# A nanobody against DNA polymerase III subunit psi

A loop glutamate stands out on the target, DNA polymerase III subunit psi from Shewanella: the starting nanobody surrounds it with arginines and aromatic rings. All structures and outcomes here come from a model's prediction of each variant's interface, not from measurement.

Target sequence: MNSYLHAMGITEWQPKSAQITEGLWLLSDNSAEVSLEHPLVQEVLKLLDVDSRDCQIASSDTAAKIASANVLWDMRAQAQTGRLRSQPLPMLCQSAQGKRDLWQQIWQLQVQQQQ

Starting nanobody: EVQLVESGGGLVQAGGSLGLSCSASGLTFSEYSYGWYRQAPGKQREFVARIYRLNITAYADTVKGRFTISRDNAKNTVYLQMNSLKPEDTAVYYCSSRRLGEDDYWGQGTLVTVSS

Structure prediction before any mutation:
């Protein structure tokens, strides 16, 4: 433990995954509905070959400030941004069609990479 | 032994452009994501951009719209195209490689100086 650095409170430079500045964002109307530990989120990140340490979740005013180029997956009901788009996570979990549509988007990214 | 070697740094006037390259060896290039980080004198190293295996990209807010990261798996090379350069972009630029479950690898850096 770096007690001296913790007493200073500001100079401990070792970013944790919760403090990452890398700009991959998951958007939701209600951030309580989305977790990086959620099984479906984990499955999507695995298929994209994206480390969850690089991801953050945003909703409300924070989501409005995020450039669309940094939005990985938009799960807002009315959103039109992101590399991936789907309905809100609780509804997606109950929707075979919603999941198929999402898998097709992922598959297209994978096909583009194989070229 | 994994090696990441940055090149392309130099002196450039504000408003100008510069392209950086990172050559990777000793790894299976296509299995990694690659990032650019920079460190200005007296400051902490900061994230600039990262490119993932499926060509998903992410950028720091300070460089969005000006910098573009890309990769060429056939040449084992990652690029950072820097446009509309500002004196604040002056730093040593480092290439990093990452694969899940492994420590990051780092290059030794290339200096970029942007004069006003």
């Amino acid at each position: 433990m770096n007690s001296y650095l913790h007493a200073m409170g500001i100079t401990e430079w070792q970013p944790k995954s919760a403090q990452i500045t890398e700009g991959l964002w998951l958007l939701s109307d209600n951030s309580a509905e989305v977790s990086l530990e959620h099984p479906l989120v984990q499955e999507v990140l695995k298929l994209l070959d994206v480390d969850s340490r690089d991801c953050q979740i945003a909703s409300s005013d924070t989501a409005a400030k995020i450039a669309s180029a940094n939005v990985l997956w938009d799960m807002r009901a009315q959103a039109q941004t992101g590399r991936l788009r789907s309905q809100p996570l609780p509804m997606l979990c109950q929707s075979a069609q919603g999941k198929r549509d999402l898998w097709q988007q992922i598959w297209q990214l994978q096909v583009q990479q194989q070229q | 032994e994994v090696q990441l070697v940055e090149s392309g740094g130099g002196l450039v006037q504000a408003g100008g452009s510069l392209g950086l390259s990172c050559s990777a060896s000793g790894l299976t290039f296509s299995e990694y994501s690659y990032g650019w980080y920079r460190q200005a004198p007296g400051k902490q190293r900061e994230f600039v951009a990262r490119i993932y295996r499926l060509n998903i990209t992410a950028y720091a807010d300070t460089v969005k719209g000006r910098f573009t990261i890309s990769r060429d798996n056939a040449k084992n090379t990652v690029y950072l195209q820097m446009n509309s350069l500002k004196p604040e972009d002056t730093a040593v630029y480092y290439c990093s490689s990452r694969r899940l479950g492994e420590d990051d690898y780092w290059g030794q850096g290339t200096l970029v100086t942007v004069s006003s």

Numbering is sequential along each chain. The glutamate is target Glu22, met by binder Tyr37, Phe47, Arg50 and Arg98. Nearby, the binder's CDR2 loop covers hydrophobic target residues, including Leu24, Leu48 and Val50, beside the acidic Asp49, Asp51 and Asp54. The starting design is the first running best.

## 1. Ile56 to Val and Arg98 to Trp

Changing binder Ile56 to Val and Arg98 to Trp puts the design far behind the start in the prediction. Ile56 in CDR2 rests against target Leu48 and Leu72, while Arg98 in CDR3 forms salt bridges with target Glu22 and Asp54. The variant has no reliable pose, and either reduced packing or lost charge could be responsible.

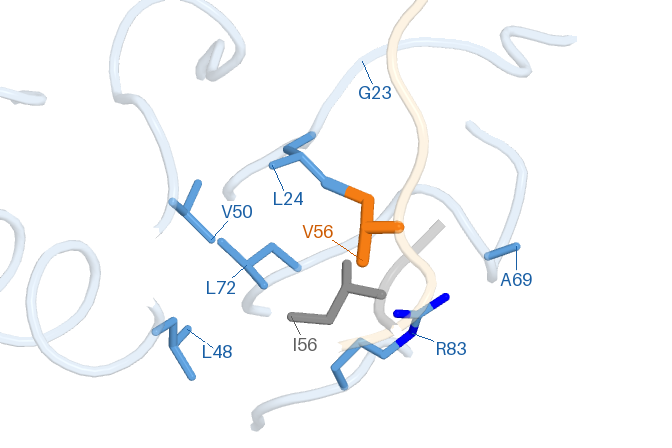
Ile56 to Val, old side chain gray and new orange, with target residues including Leu48 and Leu72 in blue. Dashes in these pictures mark polar contacts in a single prediction; the text counts only contacts that most of the models share.

## 2. Tyr52 to Lys

With binder Tyr52 to Lys in CDR2, the design comes out far behind the running best. The tyrosine lies against target Leu24, Val50 and Asp54 and hydrogen-bonds to that aspartate. Lysine's contacts are uncertain, but a flexible, charged chain probably covers this partly hydrophobic surface poorly.

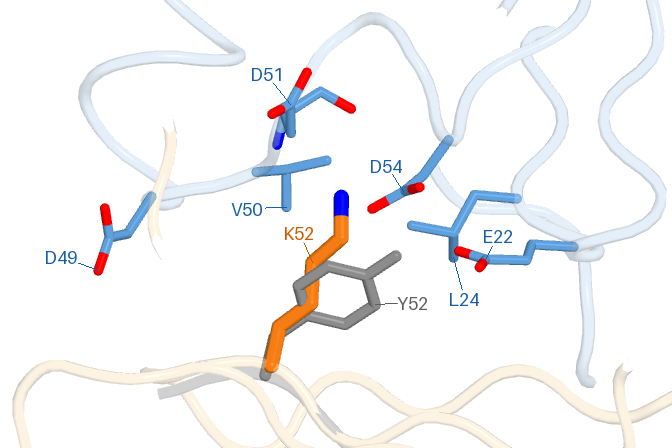
Tyr52 to Lys, laid onto the earlier pose, near target Leu24, Val50 and Asp54.

## 3. Ile56 to Phe

Binder Ile56 to Phe comes out behind in the prediction. Phenylalanine keeps the hydrophobic character that suits target Leu48 and Leu72, yet the model cannot place this variant confidently. The space may fit a branched chain better than a broad, rigid ring.

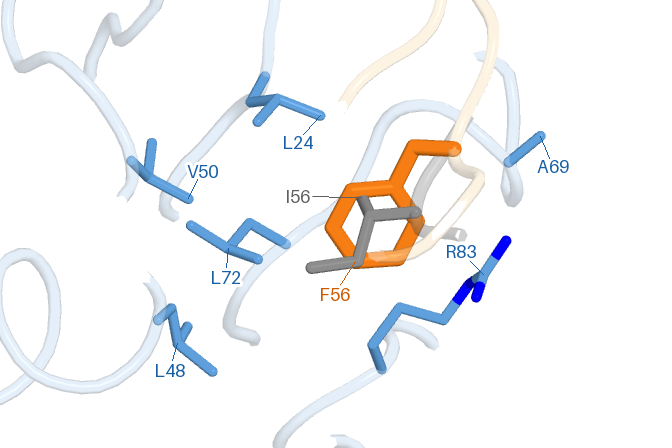
Ile56 to Phe among target Leu24, Leu48 and Leu72.

## 4. Tyr52 to Asn

Changing binder Tyr52 to Asn leaves the design far behind the running best, which is still the start. No dependable pose emerges. Asparagine can make hydrogen bonds, but it presumably lacks the surface to span target Leu24 and Val50 as the ring does.

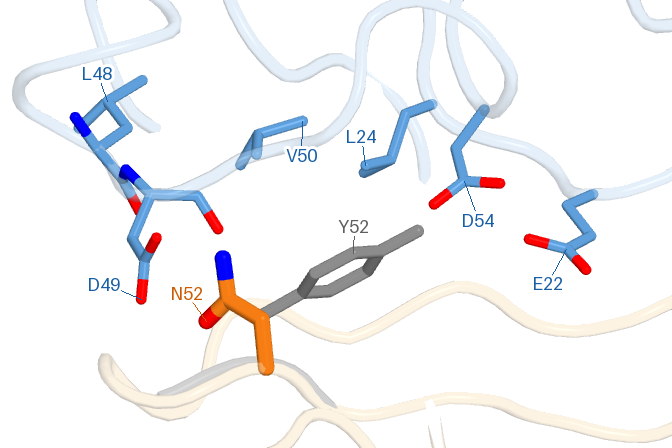
Tyr52 to Asn, laid onto the earlier pose, beside target Leu24, Val50 and Asp54.

## 5. Glu31 to Arg and Leu100 to Ile

Together, binder Glu31 to Arg and Leu100 to Ile come out ahead in the prediction, and both are carried forward. In CDR1, Glu31 has no steady partner, whereas Arg31 grazes target Asp49. In CDR3, Leu100 meets only target Asp51, while Ile100 also reaches Asp49 and Val50, perhaps because it branches closer to the backbone.

Elsewhere, binder Arg50 gains a salt bridge to target Asp54, and binder Arg98 settles against target Asp51 and Arg53. This design alone cannot divide the credit between the changes.

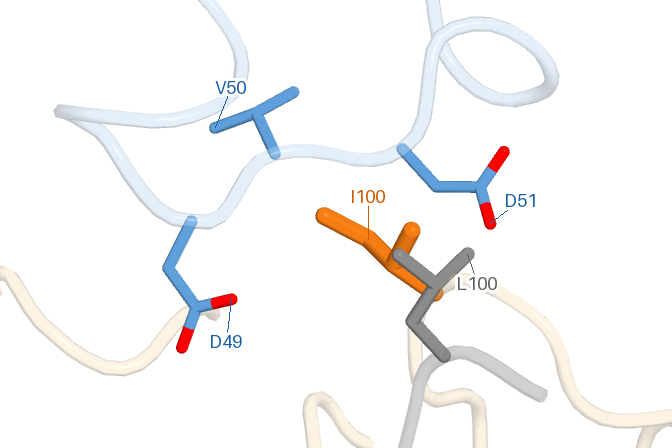
Leu100 to Ile beside target Asp49, Val50 and Asp51.

## 6. Tyr52 to Thr

Binder Tyr52 to Thr falls far behind the new running best. Threonine retains a hydroxyl but is probably too short to replace the ring against target Leu24, Val50 and Asp54. Without a trustworthy pose, that remains an inference.

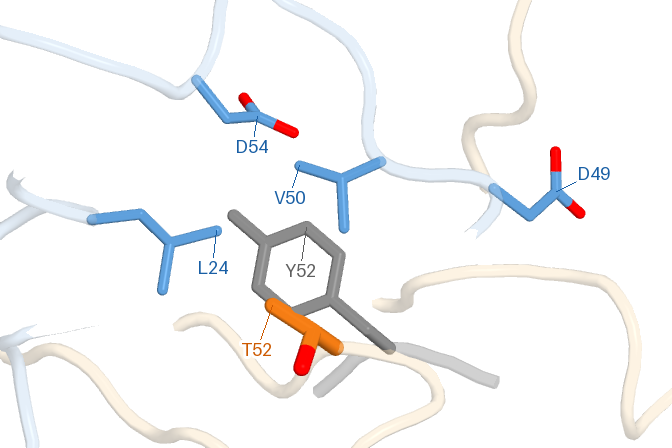
Tyr52 to Thr with target Leu24, Asp49, Val50 and Asp54.

## 7. Tyr52 to Ser and Ala58 to Lys

The prediction puts binder Tyr52 to Ser with Ala58 to Lys far behind. Serine gives up the ring, and lysine brings a long, charged chain to where CDR2's small Ala58 sits against target Gly23 and Leu24. The resulting pose is uncertain, and either change could be costly.

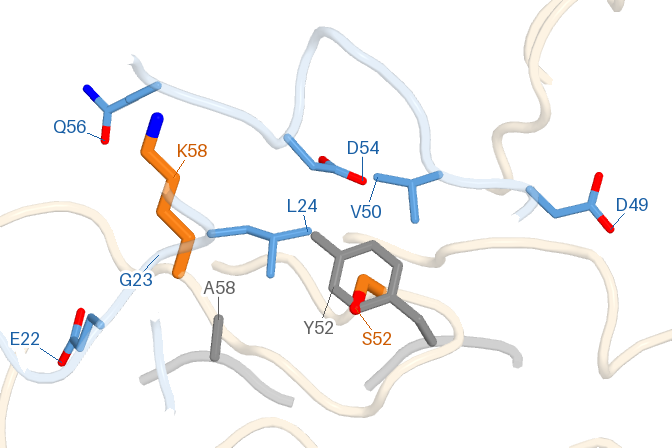
Tyr52 to Ser and Ala58 to Lys near target Gly23, Leu24, Val50 and Asp54.

## 8. Ile56 to Asp

With binder Ile56 to Asp, the design lands far behind in the prediction. In the running best, Ile56 touches target Leu24 and Arg83. Aspartate might in principle pair with that arginine, but no convincing pose appears. Burying a charge beside leucine probably costs more than such pairing returns.

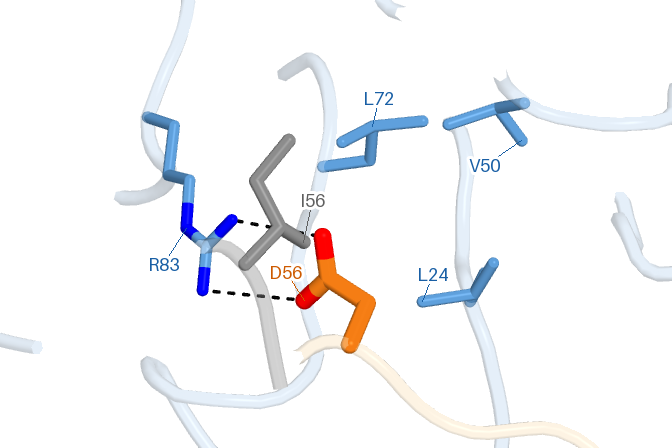
Ile56 to Asp with target Leu24, Val50, Leu72 and Arg83.

## 9. Arg31 to Glu

Reverting binder Arg31 to Glu comes out about level, so the running best keeps Arg31. Either residue only brushes target Asp49. Binder Arg50 loses its salt bridge to target Asp54, and binder Ile56 its contact with target Arg83, at little apparent cost. Since this variant differs from the start only by Ile100, that residue probably explains the gain in design 5.

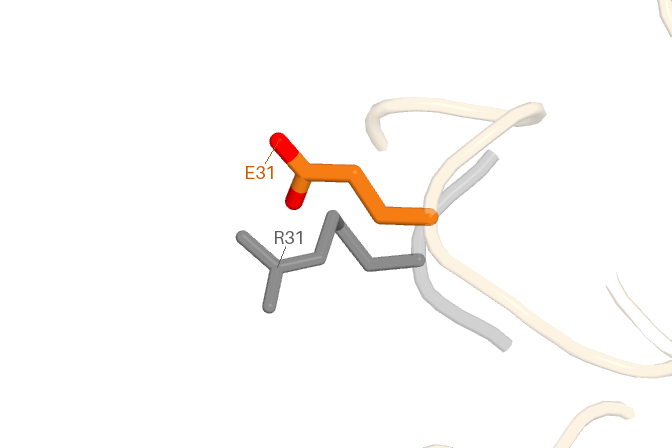
Arg31 to Glu, with no target residue close enough to be drawn.

## 10. Leu54 to Ile and Asp104 to Glu

Pairing binder Leu54 to Ile with Asp104 to Glu sends the design far behind in the prediction. Leu54 in CDR2 leans on the target's helical residues Leu48, Gln110 and Gln113, while Asp104 in CDR3 forms a salt bridge with target Arg53. Both changes are conservative, yet the binder cannot be placed reliably. Altered branching, a longer acid or both may spoil the fit.

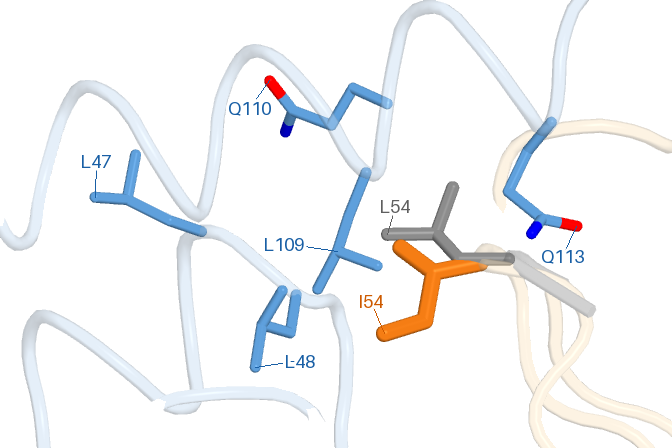
Leu54 to Ile near target Leu48, Gln110 and Gln113.

## 11. Leu54 to Tyr

Binder Leu54 to Tyr comes out far ahead in the prediction and joins the running best. Tyrosine meets the same target residues as leucine, Leu48, Gln110 and Gln113, so new partners do not explain the gain. Its broad ring may cover them more fully, with a hydroxyl that tolerates the polar glutamines.

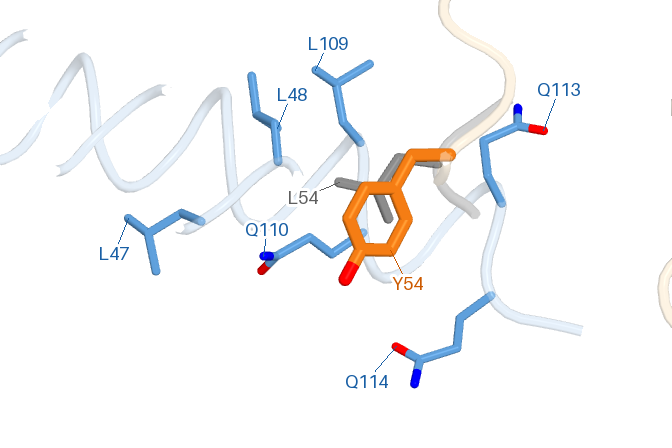
Leu54 to Tyr with target Leu48, Leu109, Gln110 and Gln113.

## 12. Ala58 to Tyr and Tyr59 to Thr

Changing binder Ala58 to Tyr and Tyr59 to Thr drops the design far behind the running best. Tyr58 adds target Glu22 to alanine's contacts with Gly23 and Leu24. Position 59 loses its backbone hydrogen bond to target Asn70 and only skims Thr21 and Glu22.

The binder shifts, breaking the bonds from its Tyr37 and Arg98 to target Glu22 and parting its Lys64 from target Ala67. Crowding at position 58 is plausible, but neither change is tested alone.

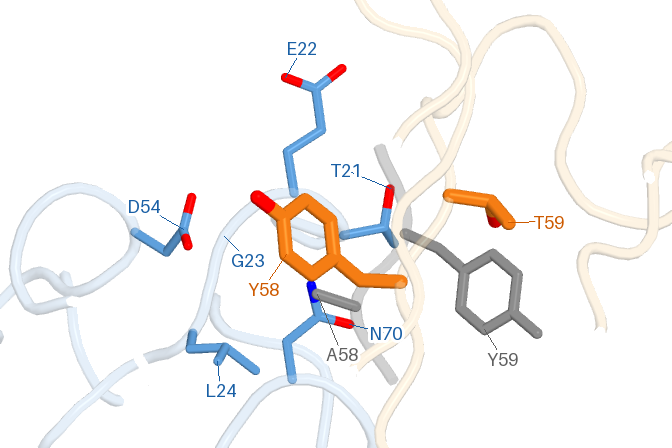
Ala58 to Tyr and Tyr59 to Thr near target Glu22, Gly23, Leu24 and Asn70.

## 13. Tyr52 to Phe

With binder Tyr52 to Phe, the design moves ahead in the prediction and becomes the running best. Phenylalanine keeps the packing against target Leu24, Val50 and Asp54 while giving up the hydrogen bond. The ring therefore seems to be what lysine, asparagine and threonine lack. The hydroxyl's bond may not repay the cost of removing it from water.

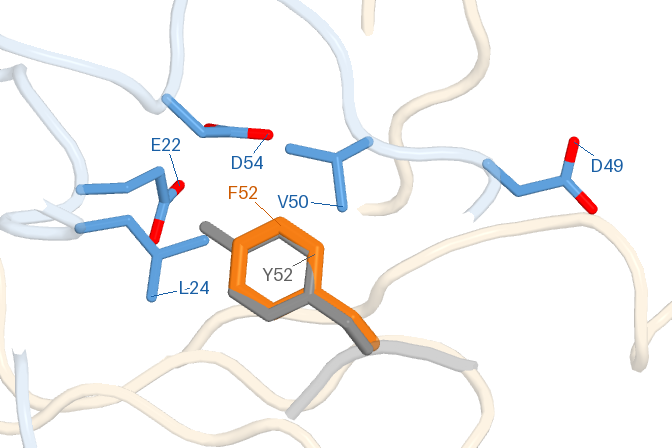
Tyr52 to Phe beside target Leu24, Val50 and Asp54.

## 14. Tyr54 to Asp

Binder Tyr54 to Asp comes out far behind. In the running best, Tyr54 lies on target Leu48, Leu109 and Gln110, whereas the aspartate forms a salt bridge with target Arg83 in a shifted pose. Binder Phe52 leaves target Val50, binder Ile56 leaves target Leu48, and binder Asn55 loses its backbone hydrogen bond to Arg83. The new charge pair apparently cannot offset these losses.

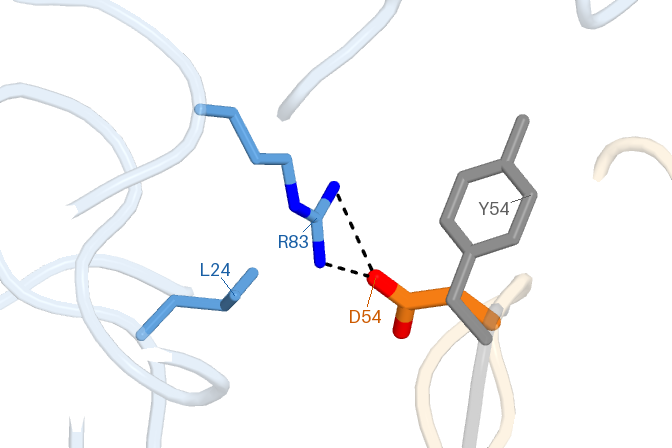
Tyr54 to Asp, with the old binder laid onto the new pose, near target Leu24 and Arg83.

## 15. Tyr54 to Asn

The prediction places binder Tyr54 to Asn far behind the running best, and offers no settled pose. Because asparagine is neutral, charge alone is unlikely to explain the aspartate result. Both small polar residues probably leave target Leu48 and Leu109 without a hydrophobic partner.

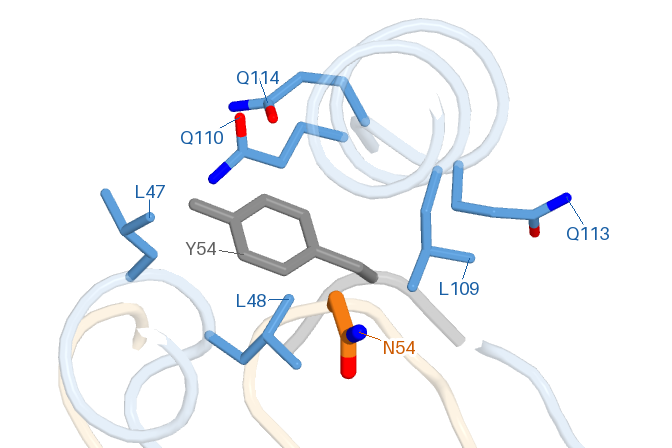
Tyr54 to Asn, laid onto the earlier pose, beside target Leu48, Leu109 and Gln110.

## 16. Arg98 to Asp

Changing binder Arg98 to Asp leaves the design far behind in the prediction. Arginine forms salt bridges with target Glu22 and Asp54, despite lying near the target's positive Arg53. Aspartate instead puts a negative charge beside target Asp54, and likely repels it. As the pose shifts, binder Arg31, Ile100 and Glu102 lose their links to target Asp49, Val50 and Arg53, respectively.

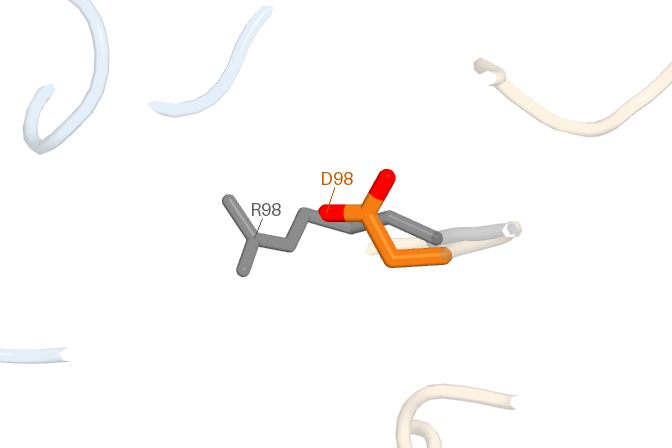
Arg98 to Asp, with the old binder laid onto the new pose and no target residue close enough to be drawn.

## What this target wants from a binder

The overall best is design 13, which carries Glu31 to Arg, Tyr52 to Phe, Leu54 to Tyr and Leu100 to Ile. It comes out far ahead of the start in the prediction, with a confidently modelled interface.

Final nanobody: EVQLVESGGGLVQAGGSLGLSCSASGLTFSRYSYGWYRQAPGKQREFVARIFRYNITAYADTVKGRFTISRDNAKNTVYLQMNSLKPEDTAVYYCSSRRIGEDDYWGQGTLVTVSS

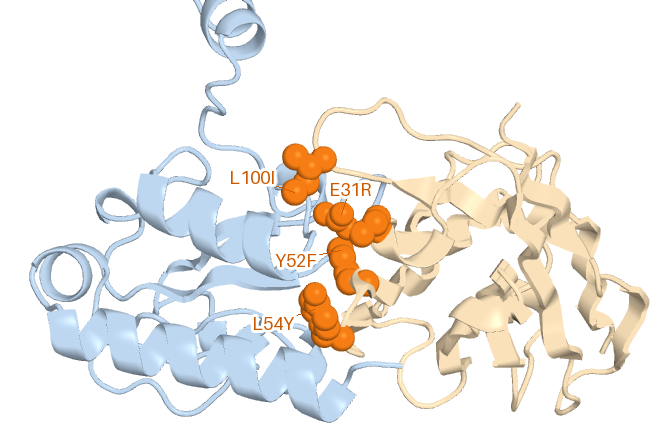
The final complex, target pale blue and binder pale orange, with side chains that differ from the start as orange spheres.

The predictions favor a hydrophobic CDR2 with particular shapes. Binder position 52 does best with phenylalanine over target Leu24 and Val50, position 54 with tyrosine against target Leu48, Leu109 and Gln110, and position 56 with isoleucine among target Leu24, Leu48 and Leu72. In CDR3, isoleucine at 100 suits the target loop from Asp49 to Asp51.

Around this packing, the favored design matches charges. Binder Arg50 and Arg98 pair with target Glu22 and Asp54, binder Arg53 with target Asp49, and binder Asp104 with target Arg53. Binder Arg31 also reaches target Asp49 in the final model, although its earlier reversal makes little difference.

The predictions argue against small polar or charged residues at binder positions 52 and 54, phenylalanine or aspartate at 56, and an acid at 98. Large side chains at 58 are also suspect, though that evidence comes only from paired changes.